Q: What is the starting design, and how does it sit on its target?

A: It is an antibody Fv against UDP-glucose 4-epimerase from Burkholderia, possibly just one domain of it.

Target: MTISGELNEADWTVAIETVGVATGGYRCRVHVTVRSPDCRCEHVFPHHRVFATEREAALEGLRSGMTWVEMKKSDTFTY

Starting design: VH: QVQLVESGGGVVQPGGSLRLSCAASGFTFSDNDMHWVRQVPGKGLEWVAIIYSFYNFKYYADSVQGRFTISRDNSKKTLFLRMNSLRAEDTAVYYCAKEGDDTPDFDYWGQGTLVTVSS VL: DIQMTQSPSTLSASVGDRVTITCRASQGISDYLAWYQQKPGKAPKLLIYKASTLQSGVPSRFSGSGSGTEFTLTITSLQPEDFATYYCQQHKSTPTFGQGTKVEIK

Backbone model:
């Protein structure tokens, strides 16, 4: 497993795992957590695209992970 | 005139800690992805870490993951590397480097700062 | 990780010589390759990016070619200031560098 980037905050994390594919590109898996009084919510999901470089895969994975974190924080916190 | 100036290197015992700084000028610091790259004297170059301008997203070489922390202060145009749990193999000249405008290769480097880890 | 292997490790040449340095990638990297020059006590200096594009301010006697797994750096008429160590570096993945080629005066 190769982690190609991470954001670590007190109440959430995003980590991006990149994997090279046989056809010459990179996919990524997005590892996310949100920590709140009600939940230690963890999720791992793949990004659907293959990217030309590992950097591209990492950045697009991060974009997807931030979307998940923002949605989950809205569901968890009513304020 | 792009300029990068590292500081904070020195001699430290194994298990010790050190913080490197890189003062930047001559470009829009907050728009640039910034790197640390190291070179063992007389040996090759090893990429250490990146901090992206996008969300300050961080990525580390496996050899330093969990021990080193890259960070930046955009208001002071300064890049940092905090090194904990230092080992003999971390002995190197540490460079900060700026990505180029047209490619994510290192178009400007500082002069380097030497870190020596010895008992 | 993608391994970068340079040859030769050391090269002796005279002023005016044509010098060729080879860099081989362990897997295809398209044109995601850069060349650097480093003189003793100094940081590396970017010469070429995207395999063949000269960085601004670099003399035209430097040229790069190749794609995929095989790349070359050529200096068409070696000058006294060109005696240095040269490195290739890929950015298709986590950046990795070749071990360097030292160009020495004969």

Every structure and binding outcome here comes from a model, with nothing measured. Numbering is sequential along each chain; H: and L: mark the binder's heavy and light chains, and unprefixed residues are the target's.

H:D33 and H:E99 form salt bridges with R55, on a target helix. In CDR-H2, H:Y52, H:F54, H:Y55, H:F57 and H:Y59 spread across that helix and the N-terminal stretch. L:K92 and L:T94 hydrogen-bond to E54.

Q: The first round combines H:D33Y, H:F57T and H:Y59N. Is the predicted effect on affinity enhancing, neutral or detrimental?

A: Strongly detrimental. The model cannot place this variant reliably. The changes remove a salt bridge to R55, the ring lying across G5, E6, L7, I16 and L62, and the ring against I3 and S4. Any of these losses could matter.

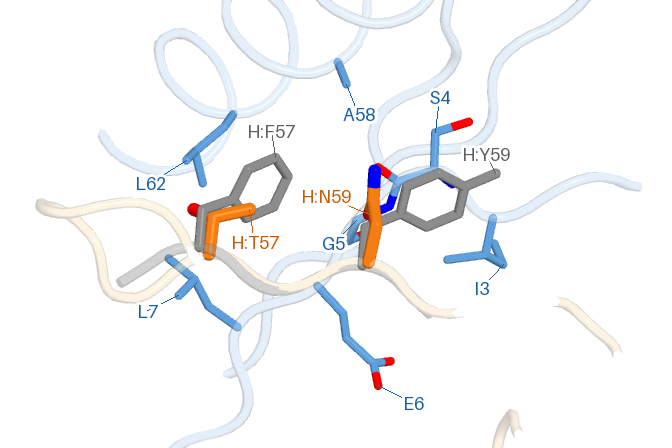
H:F57T and H:Y59N overlaid on the earlier pose near I3, L7 and L62, with old side chains gray, new ones orange and target residues blue. The close-ups each come from a single predicted structure, whose polar contacts are dashed; the text counts only contacts that most of the models share.

Q: Is complex formation predicted to be favoured or disfavoured by H:Y52F?

A: Strongly favoured, and this becomes the incumbent, the design to beat. Both rings contact R55 and L59, so the contacts alone don't explain the gain. Losing the hydroxyl plausibly avoids burying a polar group beside leucine.

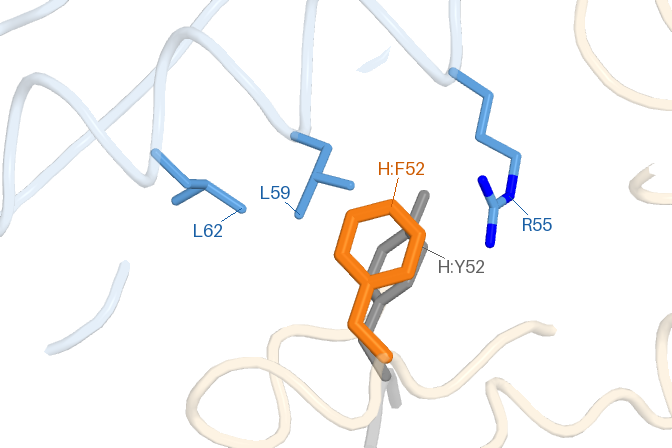
H:Y52F beside R55, L59 and L62.

Q: Will H:E99D, H:P104S and L:H91D let the binder engage more strongly in the model?

A: Yes, more strongly, and all three carry forward. In CDR-H3, the shorter H:D99 keeps the R55 salt bridge, while H:S104 gives up proline's contact with that arginine. L:D91 only grazes T53, as histidine did. H:I50 now meets R55, so the arginine may be better seated, but no change can be credited alone.

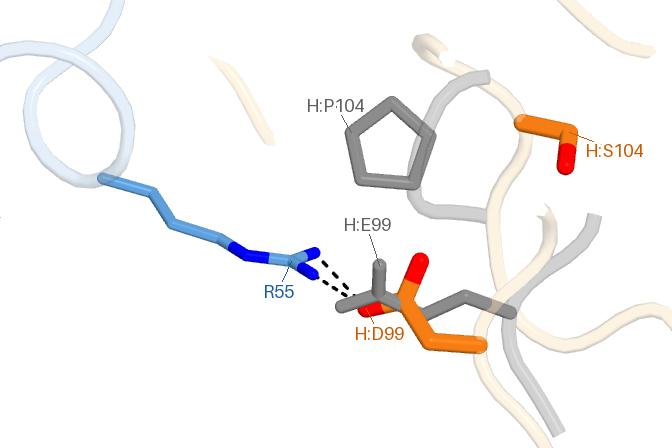
H:E99D and H:P104S around R55.

Q: How would you classify the predicted effect of H:F54L, H:N56G and H:Y59F?

A: Strongly detrimental. H:F59 extends its reach from I3 to S4, G5, I16 and A58, but H:L54 misses M66 and H:F52 loses L62. H:G56 remains marginal near L7. Thinner coverage of the helix may outweigh the added contacts.

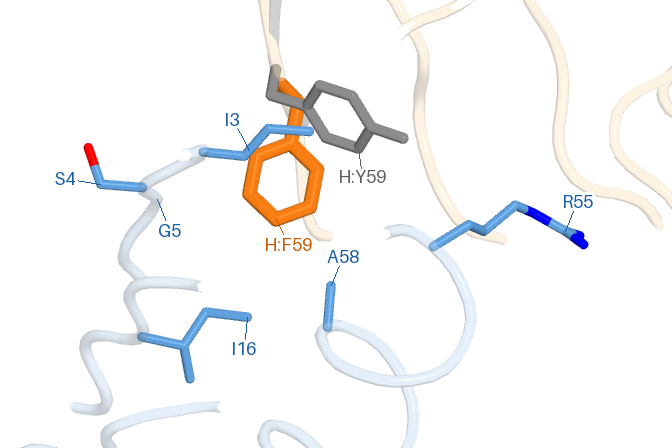
H:Y59F near I3, S4, G5, I16 and A58.

Q: Does the model favour the complex with H:I50W, H:Y55V, H:F57Y and L:T94Y?

A: It strongly disfavours it and finds no dependable arrangement. Larger rings replace the side chains touching R55 and M1, valine shortens the one against L7 and M66, and H:Y57 brings a hydroxyl to a largely nonpolar patch. Crowding and lost coverage are both possible.

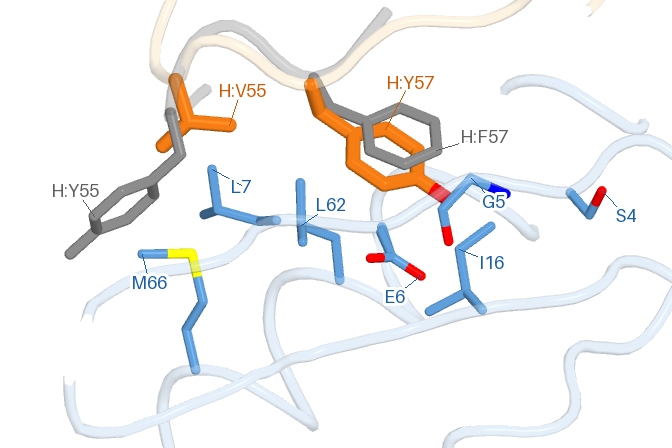
H:F57Y and H:Y55V near L7, I16, L62 and M66.

Q: Is H:I50L expected to strengthen engagement?

A: No, to weaken it greatly. Leucine fails to hold isoleucine's contact with R55. H:F52 also loses L62 and L:T94 loses M1, despite a new backbone hydrogen bond from L:T94 to E54 and contact between H:Y59 and S4. The residues are the same size, so moving the branch point probably disturbs the neighbours.

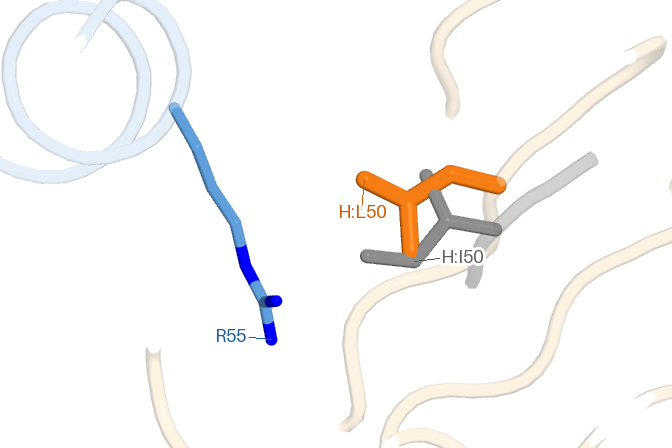
H:I50L next to R55.

Q: Enhancing, neutral or detrimental in prediction: H:H35Y, H:F52I, H:D99N and L:S93T?

A: Strongly detrimental. Uncharged H:N99 loses the R55 salt bridge, H:I50 loses that arginine too, and H:Y35 merely brushes it. H:I52 only skims L59, where the ring covered R55, L59 and L62. New contacts from L:T93 to Y26 and L:T94 to I3 apparently cannot compensate.

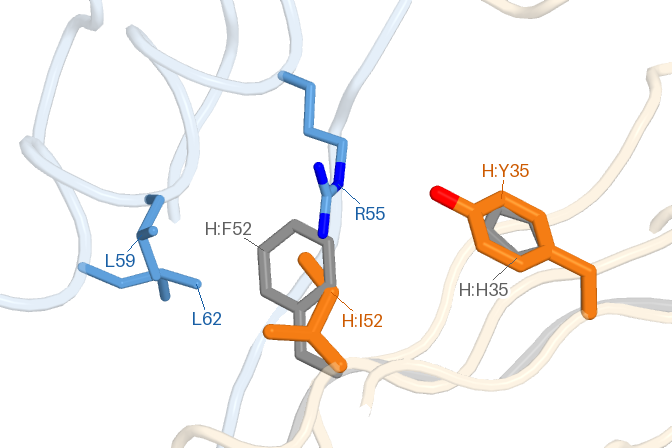
H:F52I and H:H35Y near R55, L59 and L62.

Q: Do H:I50V, H:F52S and H:F54A favour the predicted complex?

A: They disfavour it. H:V50 has no lasting hold on the target, and the small residues at H:52 and H:54 hardly reach L59, abandoning the rings' coverage of the helix. H:Y55 picks up L62 and H:F57 trades E6 for I3, which may cushion the loss.

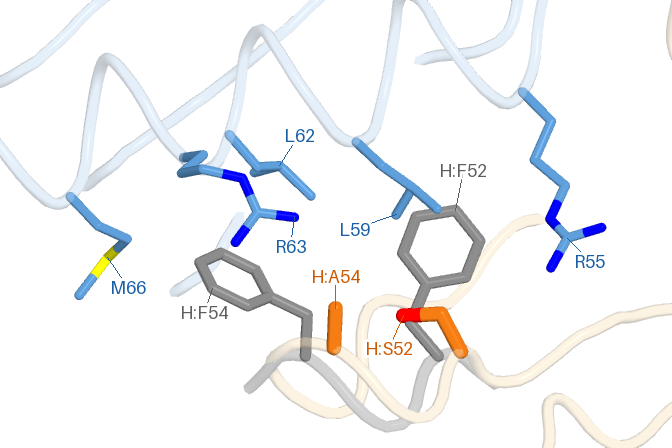
H:F54A and H:F52S facing L59, L62, R63 and M66.

Q: Will H:I50T, H:F54Y, H:K58A and L:T94L give stronger predicted engagement?

A: Yes, stronger, and all four join the incumbent. H:Y54 keeps L59, L62, R63 and M66, while L:L94 adds I3 to M1, a sensible nonpolar match. H:A58 grazes S4, and H:F52 gains A58. Credit cannot be divided. H:T50 lets go of R55, so that contact seems dispensable; threonine shares isoleucine's branching near the backbone, which may matter more.

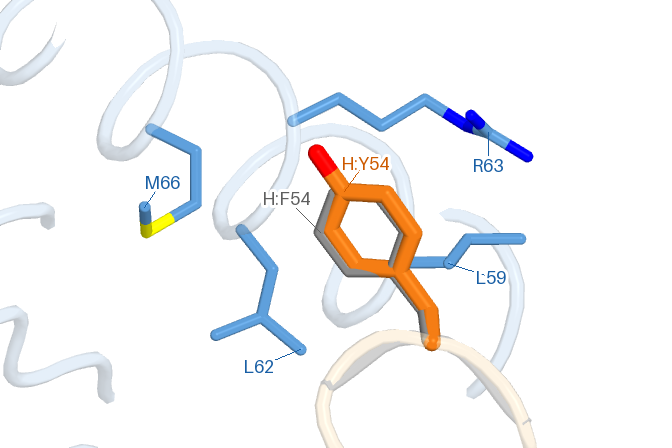
H:F54Y against L59, L62, R63 and M66.

Q: What class of effect is predicted for H:Y59K?

A: Strongly detrimental. Lysine touches S4 instead of I3. H:F52 also loses A58 and L62, and H:Y54 loses L59. The tyrosine probably both covers I3 and steadies the loop, which a flexible, charged chain does poorly.

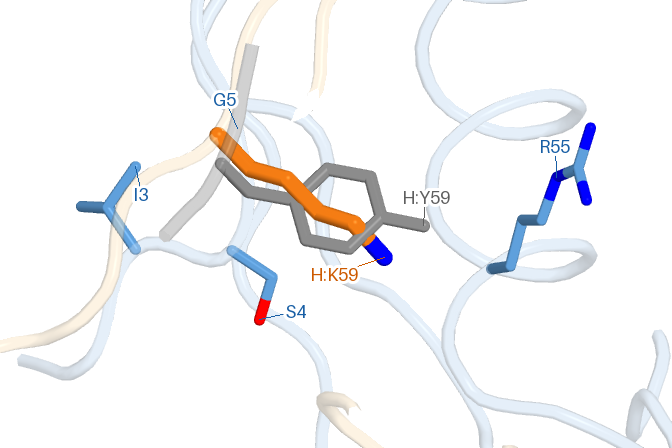
H:Y59K near I3, S4, G5 and R55.

Q: Is the modelled complex favoured or disfavoured by L:S93Y?

A: Strongly disfavoured. Serine sits lightly by Y26 and E54 in CDR-L3. Tyrosine settles against Y26, but neighbouring L:K92 loses both Y26 and its hydrogen bond to the G24 backbone. The ring seems to displace a more useful partner.

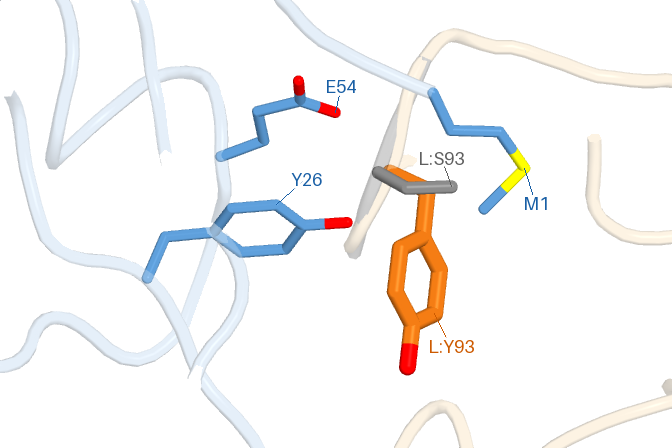
L:S93Y near M1, Y26 and E54.

Q: Should H:F52I, H:Y55I, H:F57I and H:Y59F make the binder engage more strongly?

A: No, the prediction is much weaker, with no trustworthy placement. Isoleucines replace the rings covering the helix, L7 and I16, and the ring at I3 loses its hydroxyl. Being nonpolar may not suffice where broad, flat side chains fit.

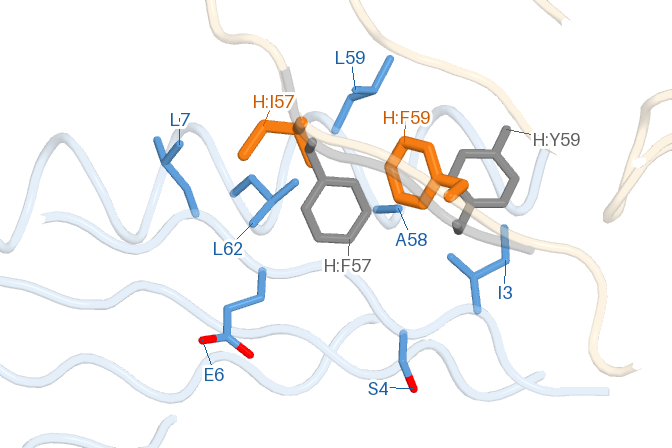
H:F57I and H:Y59F near I3, L7, A58 and L62.

Q: How does the model classify H:Y55H, H:F57Y, H:T103S and L:S93D?

A: As strongly detrimental, leaving the pose unresolved. Both rings near L7 become more polar, and L:D93 could repel E54. H:T103 has only slight contact with R55 to lose. The cause cannot be isolated.

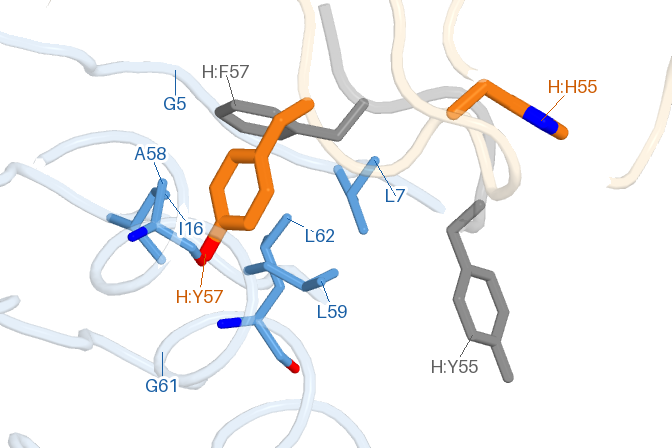
H:F57Y and H:Y55H overlaid on the earlier pose near L7, I16 and L62.

Q: Is complex formation expected to be favoured by H:F57I, H:Y59N and L:L94R?

A: It is strongly disfavoured, and the binding geometry is uncertain. The ring across L7, I16 and L62 goes, while the side chains meeting M1 and I3 turn polar or charged, probably a poor match for those greasy residues.

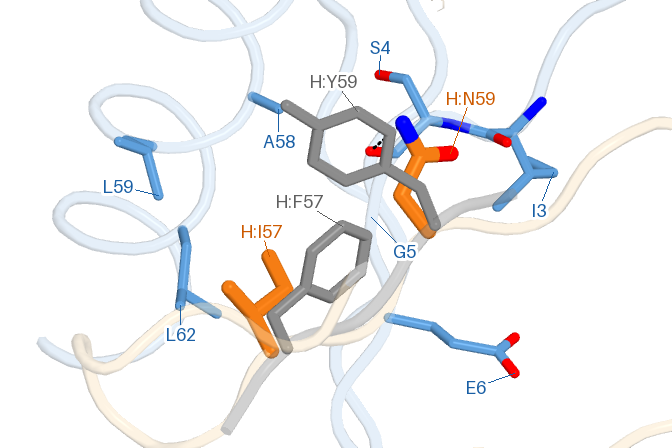
H:F57I and H:Y59N near I3, G5, A58 and L62.

Q: Will H:N32Y, H:N56S, H:S104P and L:L94T strengthen modelled engagement?

A: No, it is about as strong, and the incumbent stays. H:32 and H:56 make no sustained contact before or after. H:P104 regains R55 as H:F52 loses it, and L:T94 reaches M1 and I3 just as leucine does. These positions look tolerant, though effects could cancel.

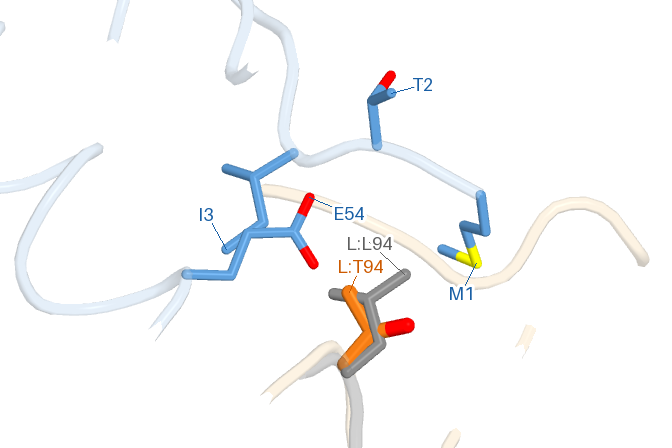
L:L94T near M1, T2, I3 and E54.

Q: Are H:Y55N, H:Y59D, L:Y32P and L:S93A predicted to be enhancing, neutral or detrimental?

A: Strongly detrimental, with no credible pose. The changes strip tyrosines from L7 and M66, from I3, and from A52 and T53. Proline may also distort CDR-L1, while L:A93 alters only a faint contact.

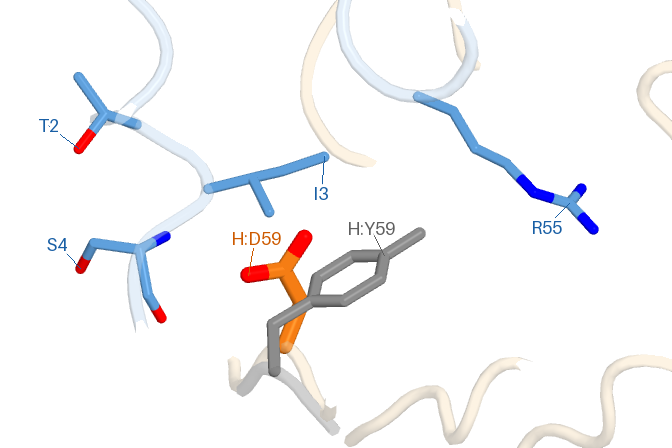
H:Y59D overlaid on the earlier pose near T2, I3, S4 and R55.

Q: Do H:F52L, H:F57Y and H:Y59K favour or disfavour the computed complex?

A: They strongly disfavour it, and the model settles on no clear fit. H:Y59K is already costly alone. Shrinking the ring on the helix and adding a hydroxyl near L7 and I16 may compound that.

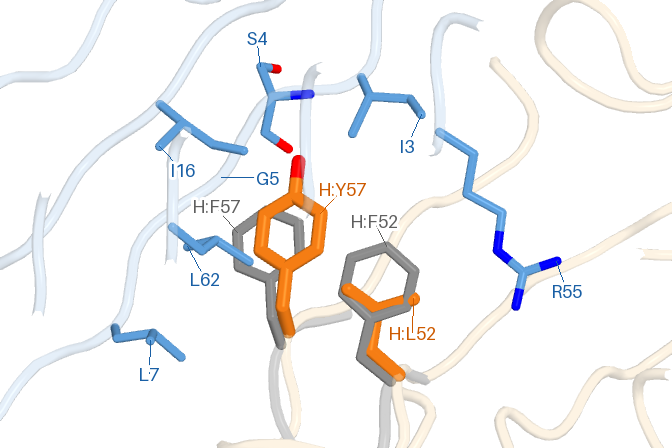
H:F57Y and H:F52L overlaid on the earlier pose near L7, I16, R55 and L62.

Q: Will H:Y55F, H:F57P and L:Y32E let the binder engage more strongly, by prediction?

A: No, much less strongly, and its position is uncertain. H:F55 is a mild change beside L7 and M66, but H:P57 removes a broadly contacting ring and constrains the backbone. L:E32 puts a charge where tyrosine meets A52 and T53. Blame cannot be assigned individually.

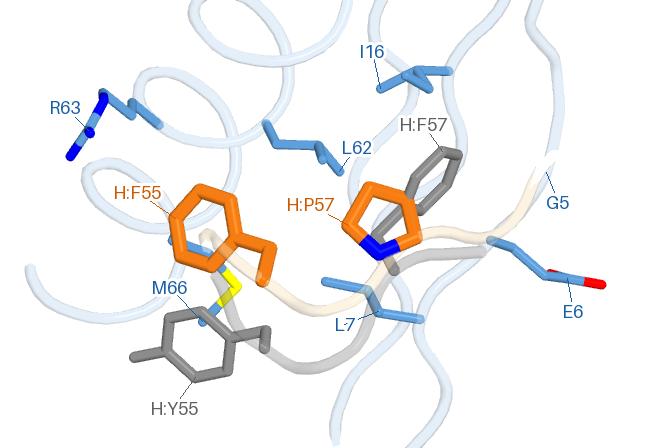
H:F57P and H:Y55F overlaid on the earlier pose near L7, I16, L62 and M66.

Q: Which design comes out best overall?

A: The one from round nine, with a confidently modelled interface and predicted binding far better than the start. It carries H:I50T, H:Y52F, H:F54Y, H:K58A, H:E99D, H:P104S, L:H91D and L:T94L.

Final design: VH: QVQLVESGGGVVQPGGSLRLSCAASGFTFSDNDMHWVRQVPGKGLEWVATIFSYYNFAYYADSVQGRFTISRDNSKKTLFLRMNSLRAEDTAVYYCAKDGDDTSDFDYWGQGTLVTVSS VL: DIQMTQSPSTLSASVGDRVTITCRASQGISDYLAWYQQKPGKAPKLLIYKASTLQSGVPSRFSGSGSGTEFTLTITSLQPEDFATYYCQQDKSLPTFGQGTKVEIK

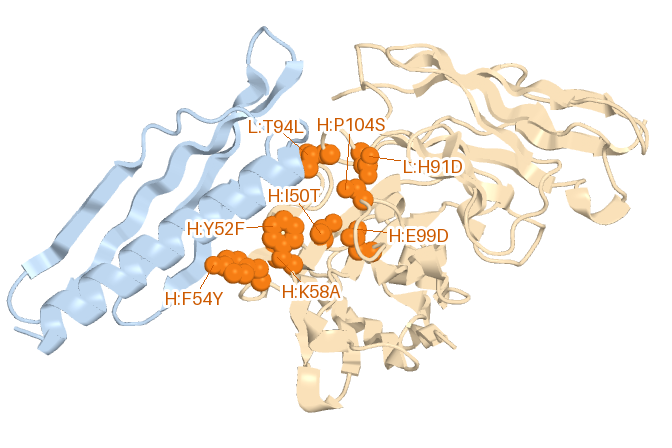
The whole final complex, with the target pale blue, the binder pale orange and side chains that differ from the start as orange spheres.

Q: What does this target want from a binder?

A: The predictions favour acids at H:33 and H:99 to pair with R55, and aromatic rings across the nonpolar surface. That means phenylalanine at H:52 against A58, L59 and L62, phenylalanine or tyrosine at H:54 reaching M66, tyrosine at H:55 by L7, phenylalanine at H:57 across L7, I16 and L62, and tyrosine at H:59 on I3. The evidence is most direct for H:52 and H:59; every replacement at H:55 or H:57 fares badly, but always alongside other changes.

On the light chain, they favour keeping L:Y32 by A52 and T53, a small residue at L:93 that leaves L:K92 its backbone hydrogen bonds, and leucine or threonine at L:94 by M1 and I3. They argue against leucine at H:50, lysine at H:59, tyrosine at L:93, and combinations that shrink the CDR-H2 rings or remove the acids around R55.